Scientist: The site includes the target's very first residue, a methionine in a loop. The target is a dienelactone hydrolase domain-containing protein from Saccharomycetales, and the binder is an 80-residue minibinder.

Target sequence: MASNPPGECCRTRNFHEGTPIGTHKTILGLNTYQVGAEYGNDRIIVILVDVHGNKFNNTLLLADELSKAKYQVLIPDILSNDPVDGQDFATWLPKHGPEITAPIVDAFLKAVNDELKPKFLAGIGYCFGAKYVIQNLSSKGHLSAGAVAHPSFVTIEEVSAIKKPILISAAETDSIFTVELRHQSEAELIKIGARYQLDLFSGVEHGYSVRGDISNPVVKYAKEKTLDDQVRWFNQF

Starting binder: DYFEEFKKVAEEVAEELGVTLQNAFVDGDDIMFMFLESPSKLIALIVKISEVEEGDLKVYQWGKNNELAEALKEKIEEVL

In silico complex, binder last:
Amino acid sequence: MASNPPGECCRTRNFHEGTPIGTHKTILGLNTYQVGAEYGNDRIIVILVDVHGNKFNNTLLLADELSKAKYQVLIPDILSNDPVDGQDFATWLPKHGPEITAPIVDAFLKAVNDELKPKFLAGIGYCFGAKYVIQNLSSKGHLSAGAVAHPSFVTIEEVSAIKKPILISAAETDSIFTVELRHQSEAELIKIGARYQLDLFSGVEHGYSVRGDISNPVVKYAKEKTLDDQVRWFNQF
Amino acid sequence: DYFEEFKKVAEEVAEELGVTLQNAFVDGDDIMFMFLESPSKLIALIVKISEVEEGDLKVYQWGKNNELAEALKEKIEEVL
């Protein structure tokens, strides 16, 4: 493994203030939050969401911030409008297995390339969505570059298959992306000669970049720095 | 303790079916077993402690392998 399954630590949600400036509509067959359409299709970021889905306001606000860097940002519904909410993980997880989710992500990203024809297609994955960003950084994947934060469900073989630039943003305290699994992922990235950056933020926990308690200035800094680093990372390509 | 006994069972099942038990842990009411069916195919099997205690053992799957899930269920039932 390169990261463990999502668990109870993923359920906590601290709400961030703000009103999303984009809209939900059907795009390429999925209900999709879109912001930055005025910048055209040349540079697109697709956000692959955590277990809270593509209607979680914090994630929409992250897309809005990314669009300020002149990206079109898309957040497709990869969970079939079934975020975890108060559901039991043991019964929720089977509804969102890789045999269900991977084809949804693959079809959407392929359609972005085929129909919108970006010159640069980036993926950002938070927790649950990170697996599918990493899968799409392989030679058979659809992404030009990727960034993941506090990943879950990633196998070491998926890390080994990475062929495109990846940024990994990690929390110091994370029972899902543990110290041991982070070290194994780093060792694998080095071994394969990947183009990568790995950031470790002290004083924060799994989910800090989306749903952390930003009244804590340490968490606020890490959240904002993670987003700033994602923009800086993608601007290179 | 359910976790230690079921982990031994999961190790036996993995050997019998030619898969790898990569990790096992407890998260609240859940015992989770992470199997690699192949280097690129992860199967998570989950057993709820409360359901075991009620005599209603079920094995939940993330990723699909019914043979593995049934084998785990049967072996756990044998040690209960």
């Amino acid at each position: 493994m390169a990261s463990n399954p999502p668990g109870e630590c993923c359920r906590t949600r601290n709400f961030h203030e703000g009103t999303p400036i984009g809209t939900h509509k059907t795009i390429l067959g999925l209900n999709t939050y879109q912001v930055g359409a005025e910048y055209g299709n040349d540079r697109i970021i697709v956000i692959l969401v955590d277990v809270h889905g593509n209607k979680f306001n914090n994630t929409l606000l992250l897309a809005d911030e990314l669009s300020k860097a002149k990206y079109q940002v898309l957040i497709p519904d990869i969970l079939s409008n079934d975020p975890v909410d108060g559901q039991d993980f043991a019964t929720w997880l089977p509804k969102h297995g890789p045999e269900i989710t991977a084809p949804i992500v693959d079809a959407f990203l392929k359609a972005v390339n085929d129909e919108l024809k970006p010159k640069f297609l980036a993926g950002i994955g938070y927790c649950f969505g990170a697996k599918y960003v990493i899968q799409n950084l392989s030679s058979k994947g659809h992404l030009s570059a990727g960034a993941v934060a506090h990943p879950s469900f990633v196998t070491i073989e998926e890390v080994s298959a990475i062929k495109k630039p990846i940024l990994i943003s990690a929390a110091e305290t994370d029972s899902i992306f543990t110290v041991e699994l982070r070290h194994q992922s780093e060792a694998e990235l080095i071994k394969i000669g990947a183009r990568y950056q790995l950031d470790l933020f002290s004083g924060v926990e799994h989910g800090y970049s989306v749903r952390g308690d930003i009244s804590n200035p340490v968490v606020k800094y890490a959240k904002e720095k993670t987003l700033d680093d994602q923009v800086r990372w993608f601007n290179q390509f | 303790d359910y976790f230690e006994e079921f982990k031994k069972v999961a190790e036996e099942v993995a050997e019998e079916l030619g898969v790898t038990l990569q990790n096992a842990f407890v998260d609240g009411d859940d015992i989770m077993f992470m199997f690699l069916e192949s280097p690129s195919k992860l199967i998570a099997l989950i057993v709820k402690i409360s359901e075991v205690e009620e005599g209603d053992l079920k094995v939940y799957q993330w990723g699909k392998n019914n043979e593995l899930a049934e084998a785990l269920k049967e072996k756990i039932e044998e040690v209960l």

Colleague: The binder lays four strands against a surface that includes the target's Met1, Phe153 and Ala90. None of these binders has been made or tested, so every structure and binding effect here is a prediction.

Scientist: Is binding lower or higher after swapping the binder's Pro39 to Lys, in a loop?

Colleague: Lower, by prediction. Pro39 rests against the target's Glu157. Lysine might seem a natural partner for that acid, but the mutant has no reliable bound position. Perhaps the loop needs proline's stiffness.

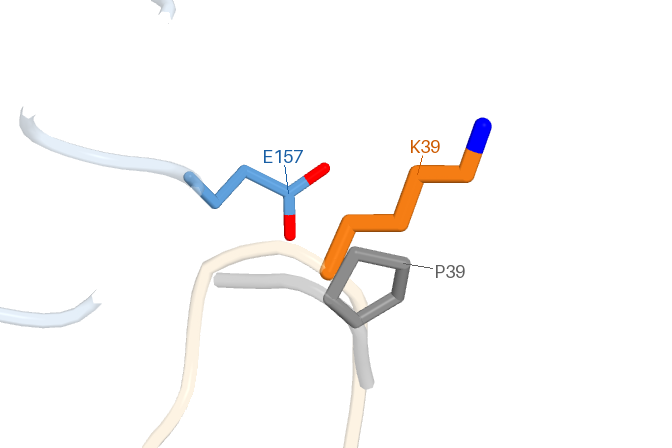
Pro39 to Lys beside target Glu157, with the old side chain gray, the new one orange and the target blue. The close-ups each come from a single predicted structure, whose polar contacts are dashed; only those that persist from model to model count as bonds in the text.

Scientist: How would you label Leu42 to Ala in strand 3, with Tyr60 to Ser in strand 4: beneficial, detrimental or neutral?

Colleague: Detrimental to predicted binding. Leu42 lies against the target's Met1 and Thr155, and Tyr60 against its Ala90 and Thr91. Smaller side chains probably cover less of these patches, though the new contacts are uncertain and either swap could be responsible.

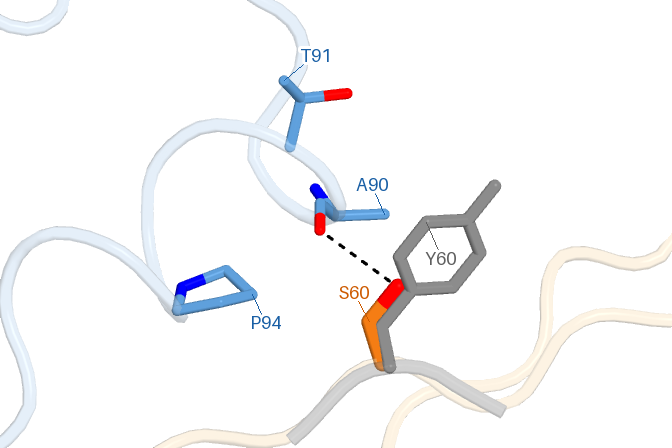
Tyr60 to Ser, with target Ala90, Thr91 and Pro94.

Scientist: Does binding go down with Lys48 to Asn, in strand 3?

Colleague: Yes, it is predicted to go down. Lys48 forms a salt bridge with the target's Asp88 and touches its Ala90. The mutant's placement is unclear, but a shorter, neutral asparagine cannot supply that charge pair.

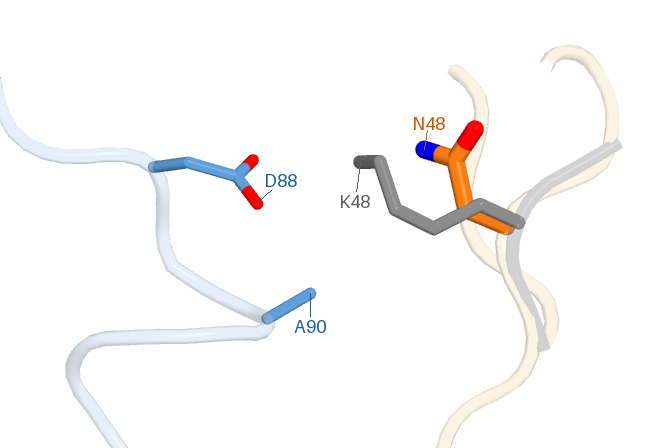
Lys48 to Asn, with target Asp88 and Ala90.

Scientist: Does Lys48 to Phe, with Gln61 to Leu in strand 4, give better affinity than the best design so far?

Colleague: No, poorer computed affinity, so the starting design stays. Phenylalanine has no charge to offer the target's Asp88, while Gln61 only grazes the target's Leu93 and Pro94. The lost salt bridge is a plausible cause, but there are two swaps and no dependable structure.

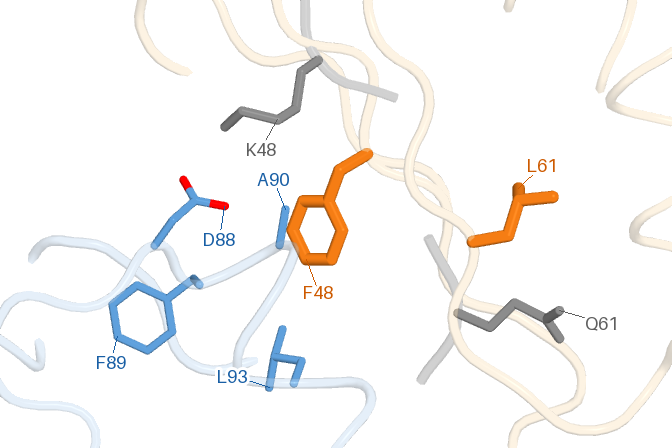
Lys48 to Phe and Gln61 to Leu, overlaid on the earlier design's pose, with target Asp88, Phe89, Ala90 and Leu93.

Scientist: Do Ser38 to Asp, in a loop, and Ile43 to Thr, in strand 3, make the binder stickier?

Colleague: Yes, far stickier in the prediction, and both swaps carry forward. Neither position keeps a steady contact with the target before or after, so contacts don't explain the gain. An effect on the binder's own shape is possible, from either swap or both.

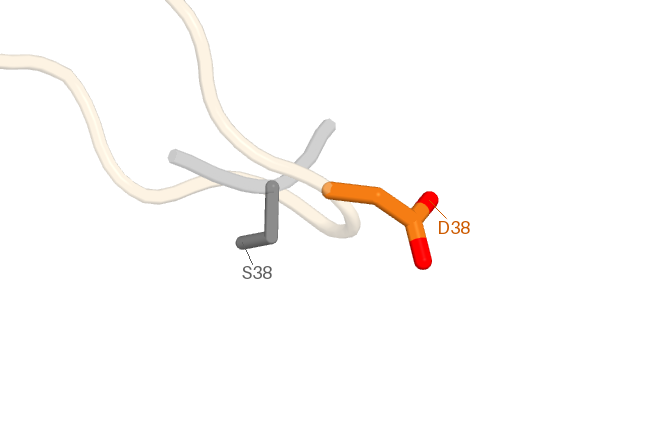
Ser38 to Asp, with no target residue near enough to draw.

Scientist: Would a mutant with Lys48 to Pro and Tyr60 to Phe bind less well than this new best design?

Colleague: Yes, it is expected to bind far less well. Phe60 still covers the target's Ala90 and Thr91, and the binder's Ile46 gains contact with target Leu93. But Pro48 loses the salt bridge and only brushes Ala90. Proline also lacks the backbone hydrogen that strands use for pairing, which may add to the cost.

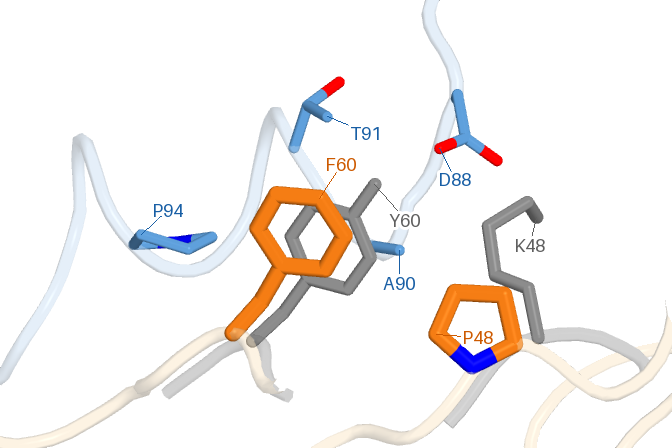
Tyr60 to Phe and Lys48 to Pro, with target Asp88, Ala90, Thr91 and Pro94.

Scientist: Is binding lower or higher after Phe25 to Asn in strand 1 and Ala44 to Thr in strand 3?

Colleague: Much lower, as modelled. Phe25 sits against the target's Asn4 and Pro5, while Ala44 has no lasting contact. Aromatic rings pack well on proline, so losing this one may matter, but the mutant cannot be placed reliably and Thr44 could contribute.

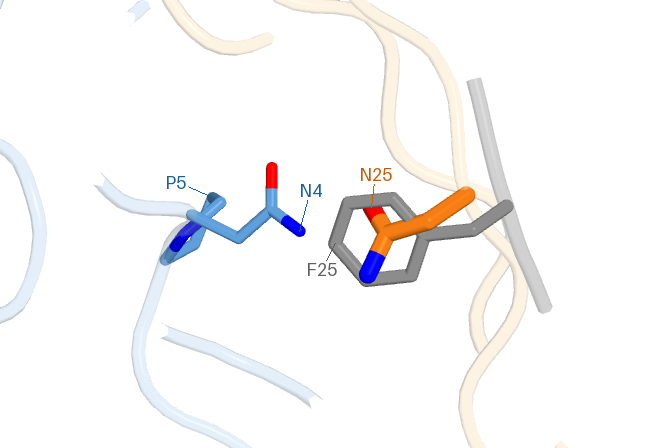
Phe25 to Asn, with target Asn4 and Pro5.

Scientist: Beneficial, detrimental or neutral: Asn23 to His in strand 1, plus Ile46 to Leu in strand 3?

Colleague: Strongly detrimental, the prediction says. Asn23 hydrogen-bonds to the target's Asn4, and Ile46 meets its Ala90. What replaces those contacts is unresolved. Histidine may be too bulky for that hydrogen bond, or leucine's different branching may suit the strand less.

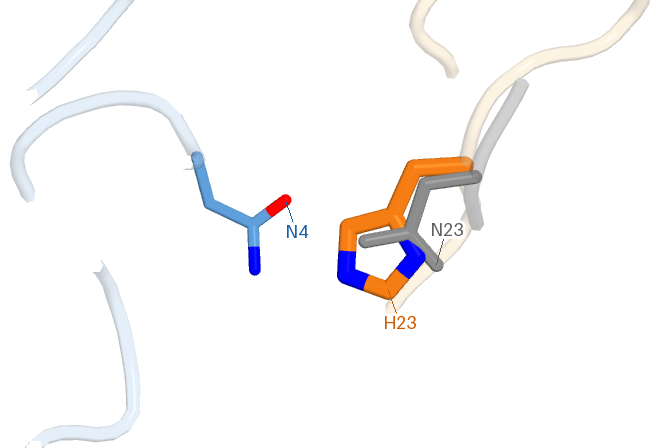
Asn23 to His, overlaid on the earlier design's pose, with target Asn4.

Scientist: With Asp27 to Ile in strand 1 and Tyr60 to Arg, does binding go down?

Colleague: Yes, predicted binding falls sharply, leaving no trustworthy arrangement. Asp27 lies against the target's Glu8 and hydrogen-bonds to its backbone, a bond no isoleucine side chain can make. Arginine puts a flexible, charged chain where a ring covers the target's Ala90 and Thr91. Either change could hurt.

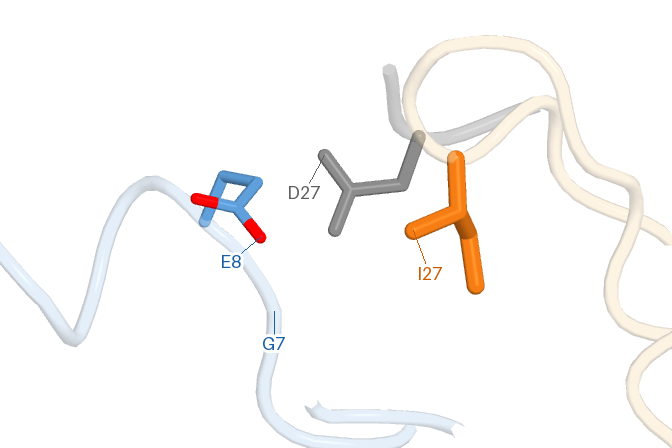
Asp27 to Ile, overlaid on the earlier design's pose, with target Gly7 and Glu8.

Scientist: Do Leu42 to Phe and Gln61 to Arg improve on the affinity of the best design so far?

Colleague: No, computed affinity is far poorer, and the new contacts are uncertain. Leucine may be about the size that fits by the target's Met1 and Thr155, since mutants with smaller and larger residues both lose. Each carries a second swap, though, so that remains an inference.

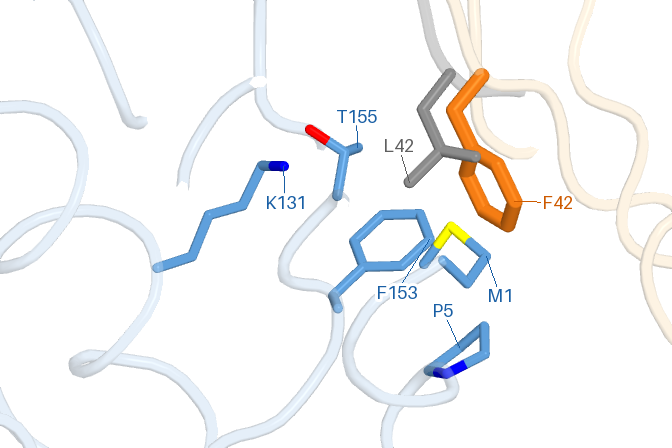
Leu42 to Phe, with target Met1, Pro5, Lys131, Phe153 and Thr155.

Scientist: Does Gln22 to Glu, in strand 1, make the binder stickier?

Colleague: Yes, it is predicted to be stickier, and Glu22 joins the best design so far. Both residues nestle against the target's Met1 and hydrogen-bond to its backbone. The difference is a negative charge, which may suit the positive amino group at the start of the target chain as modelled.

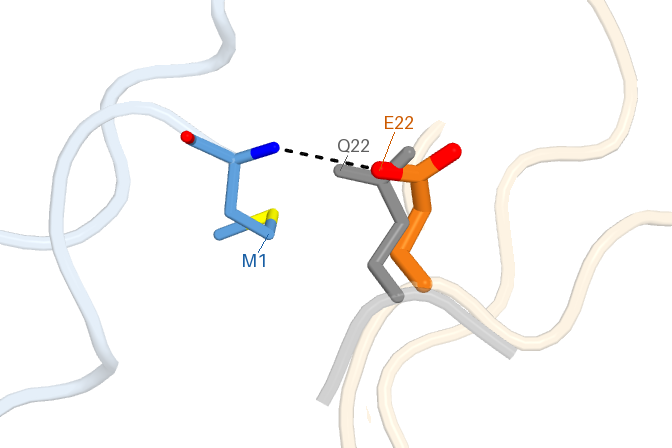
Gln22 to Glu, with target Met1.

Scientist: Would Trp62 to Thr, in strand 4, bind less well than that design?

Colleague: Yes, far less well by prediction. Trp62 fits among the target's Leu93, Gly97, Pro98, Lys131 and Phe153, and hydrogen-bonds to the backbone of its His96. Threonine keeps only Leu93 and Phe153. The binder's Asp27 and Leu42 pick up target Gly7 and Phe153 respectively, but that apparently cannot replace the broad ring and its hydrogen bond.

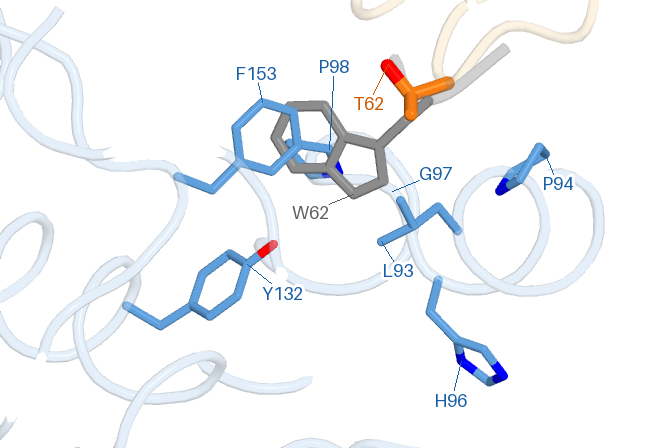
Trp62 to Thr, with target Leu93, His96, Gly97, Pro98 and Phe153 among the residues drawn.

Scientist: And Met34 to Arg, in strand 2: lower or higher binding?

Colleague: Much lower computed binding. Met34 lies among the target's nonpolar Met1, Pro5 and Phe153. Arginine trades that packing for a hydrogen bond to the backbone of target Val154. The binder's Glu22 and Leu42 also lose hold of Met1, although Asp27 and Leu42 again reach target Gly7 and Phe153. A long, charged side chain seems to disrupt this greasy patch.

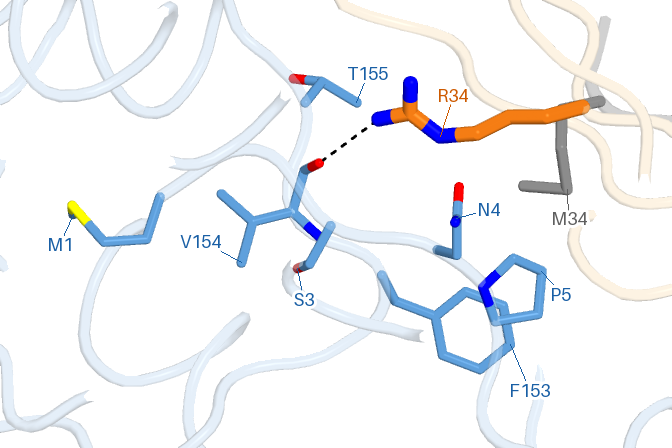
Met34 to Arg, with target Met1, Pro5, Phe153 and Val154 among the residues drawn.

Scientist: Which label fits Glu22 to Asp: beneficial, detrimental or neutral?

Colleague: Neutral, with predicted binding about the same, so Glu22 stays. Aspartate keeps both the packing and the backbone hydrogen bond with the target's Met1. Taken with glutamine, this suggests that charge matters more here than length.

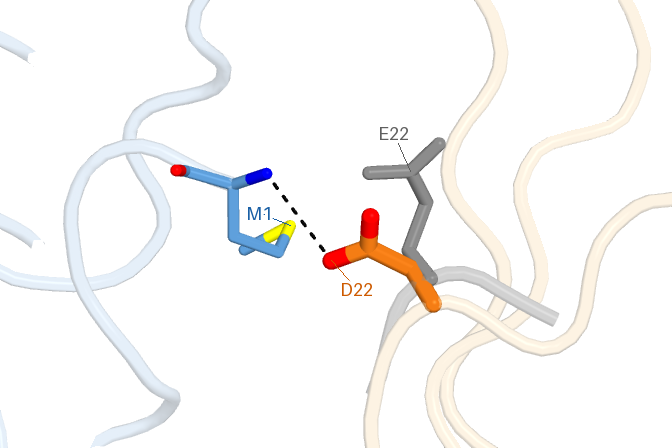
Glu22 to Asp, with target Met1.

Scientist: Does binding drop after Lys48 to Tyr?

Colleague: Yes, the predicted drop is large, and the mutant finds no convincing position. Tyrosine can hydrogen-bond but cannot form a salt bridge with the target's Asp88. Every replacement at position 48 removes the positive charge, and each of those mutants loses, which points to that pairing.

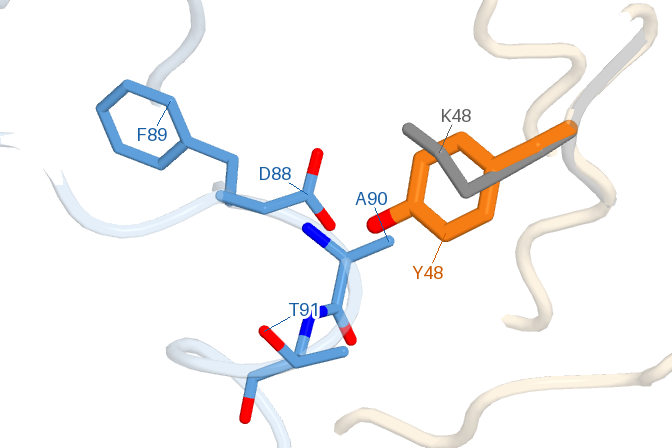
Lys48 to Tyr, overlaid on the earlier design's pose, with target Asp88, Phe89, Ala90 and Thr91.

Scientist: Does Asp30 to Glu in strand 2, with Ala44 to Glu, give better affinity than the best design so far?

Colleague: No, expected affinity is far poorer. Asp30 already sits near the target's Asp88, another negative charge, and Ala44 now lightly touches the target's Phe153. Glu30 would keep the repulsion, and Glu44 would put a charge by a nonpolar ring. Without a reliable structure, both are only possible causes.

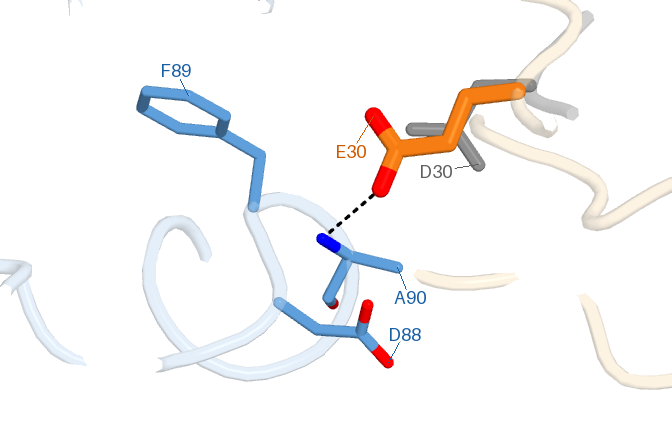
Asp30 to Glu, with target Asp88, Phe89 and Ala90.

Scientist: Is the binder stickier with Val9 to Ala, in helix 1, and Asp30 to Asn?

Colleague: Yes, stickier as modelled, and both are kept. Position 9 has no steady target contact either way. Asn30 just skims the target's Asp88, Phe89 and Ala90, without the like-charge pairing. The binder's Asp27 also settles against target Gly7 and Glu8, despite nearing the latter's negative charge. Relief of repulsion at Asp88 is a plausible reason, but neither swap appears alone.

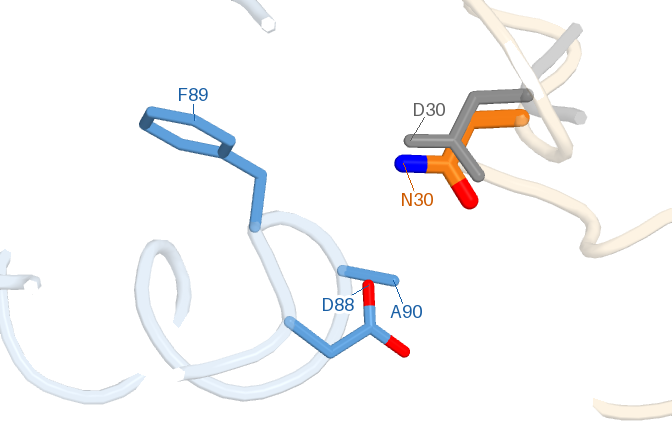
Asp30 to Asn, with target Asp88, Phe89 and Ala90.

Scientist: Which design is best overall?

Colleague: That one. It carries Val9 to Ala, Gln22 to Glu, Asp30 to Asn, Ser38 to Asp and Ile43 to Thr. Its predicted binding is far better than the starting design's, and its interface is modelled with confidence.

Final binder: DYFEEFKKAAEEVAEELGVTLENAFVDGDNIMFMFLEDPSKLTALIVKISEVEEGDLKVYQWGKNNELAEALKEKIEEVL

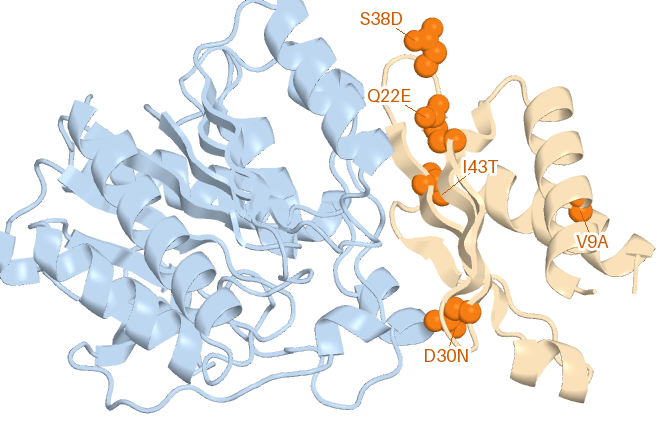
The final complex, with the target pale blue, the binder pale orange and side chains that differ from the start as orange spheres.

Scientist: So what does this target want from a binder?

Colleague: The predictions favor a large aromatic Trp62 by the target's Leu93 and Phe153, a nonpolar Met34 over its Pro5 and Phe153, a positive Lys48 facing its Asp88, and an acid at binder position 22 beside its Met1. Single swaps support each of these.

Paired swaps give less certain support for keeping the binder's Phe25, Leu42, Ile46 and Tyr60 for packing, and Asn23 and Asp27 for hydrogen bonds. They also favor a neutral Asn30 together with Ala9, and Asp38 together with Thr43, although that pair has no steady contact with the target. The predictions argue against shrinking Trp62, putting arginine into the nonpolar patch at position 34, removing the charge of Lys48 and, more tentatively, facing the target's Asp88 or Phe153 with an acid.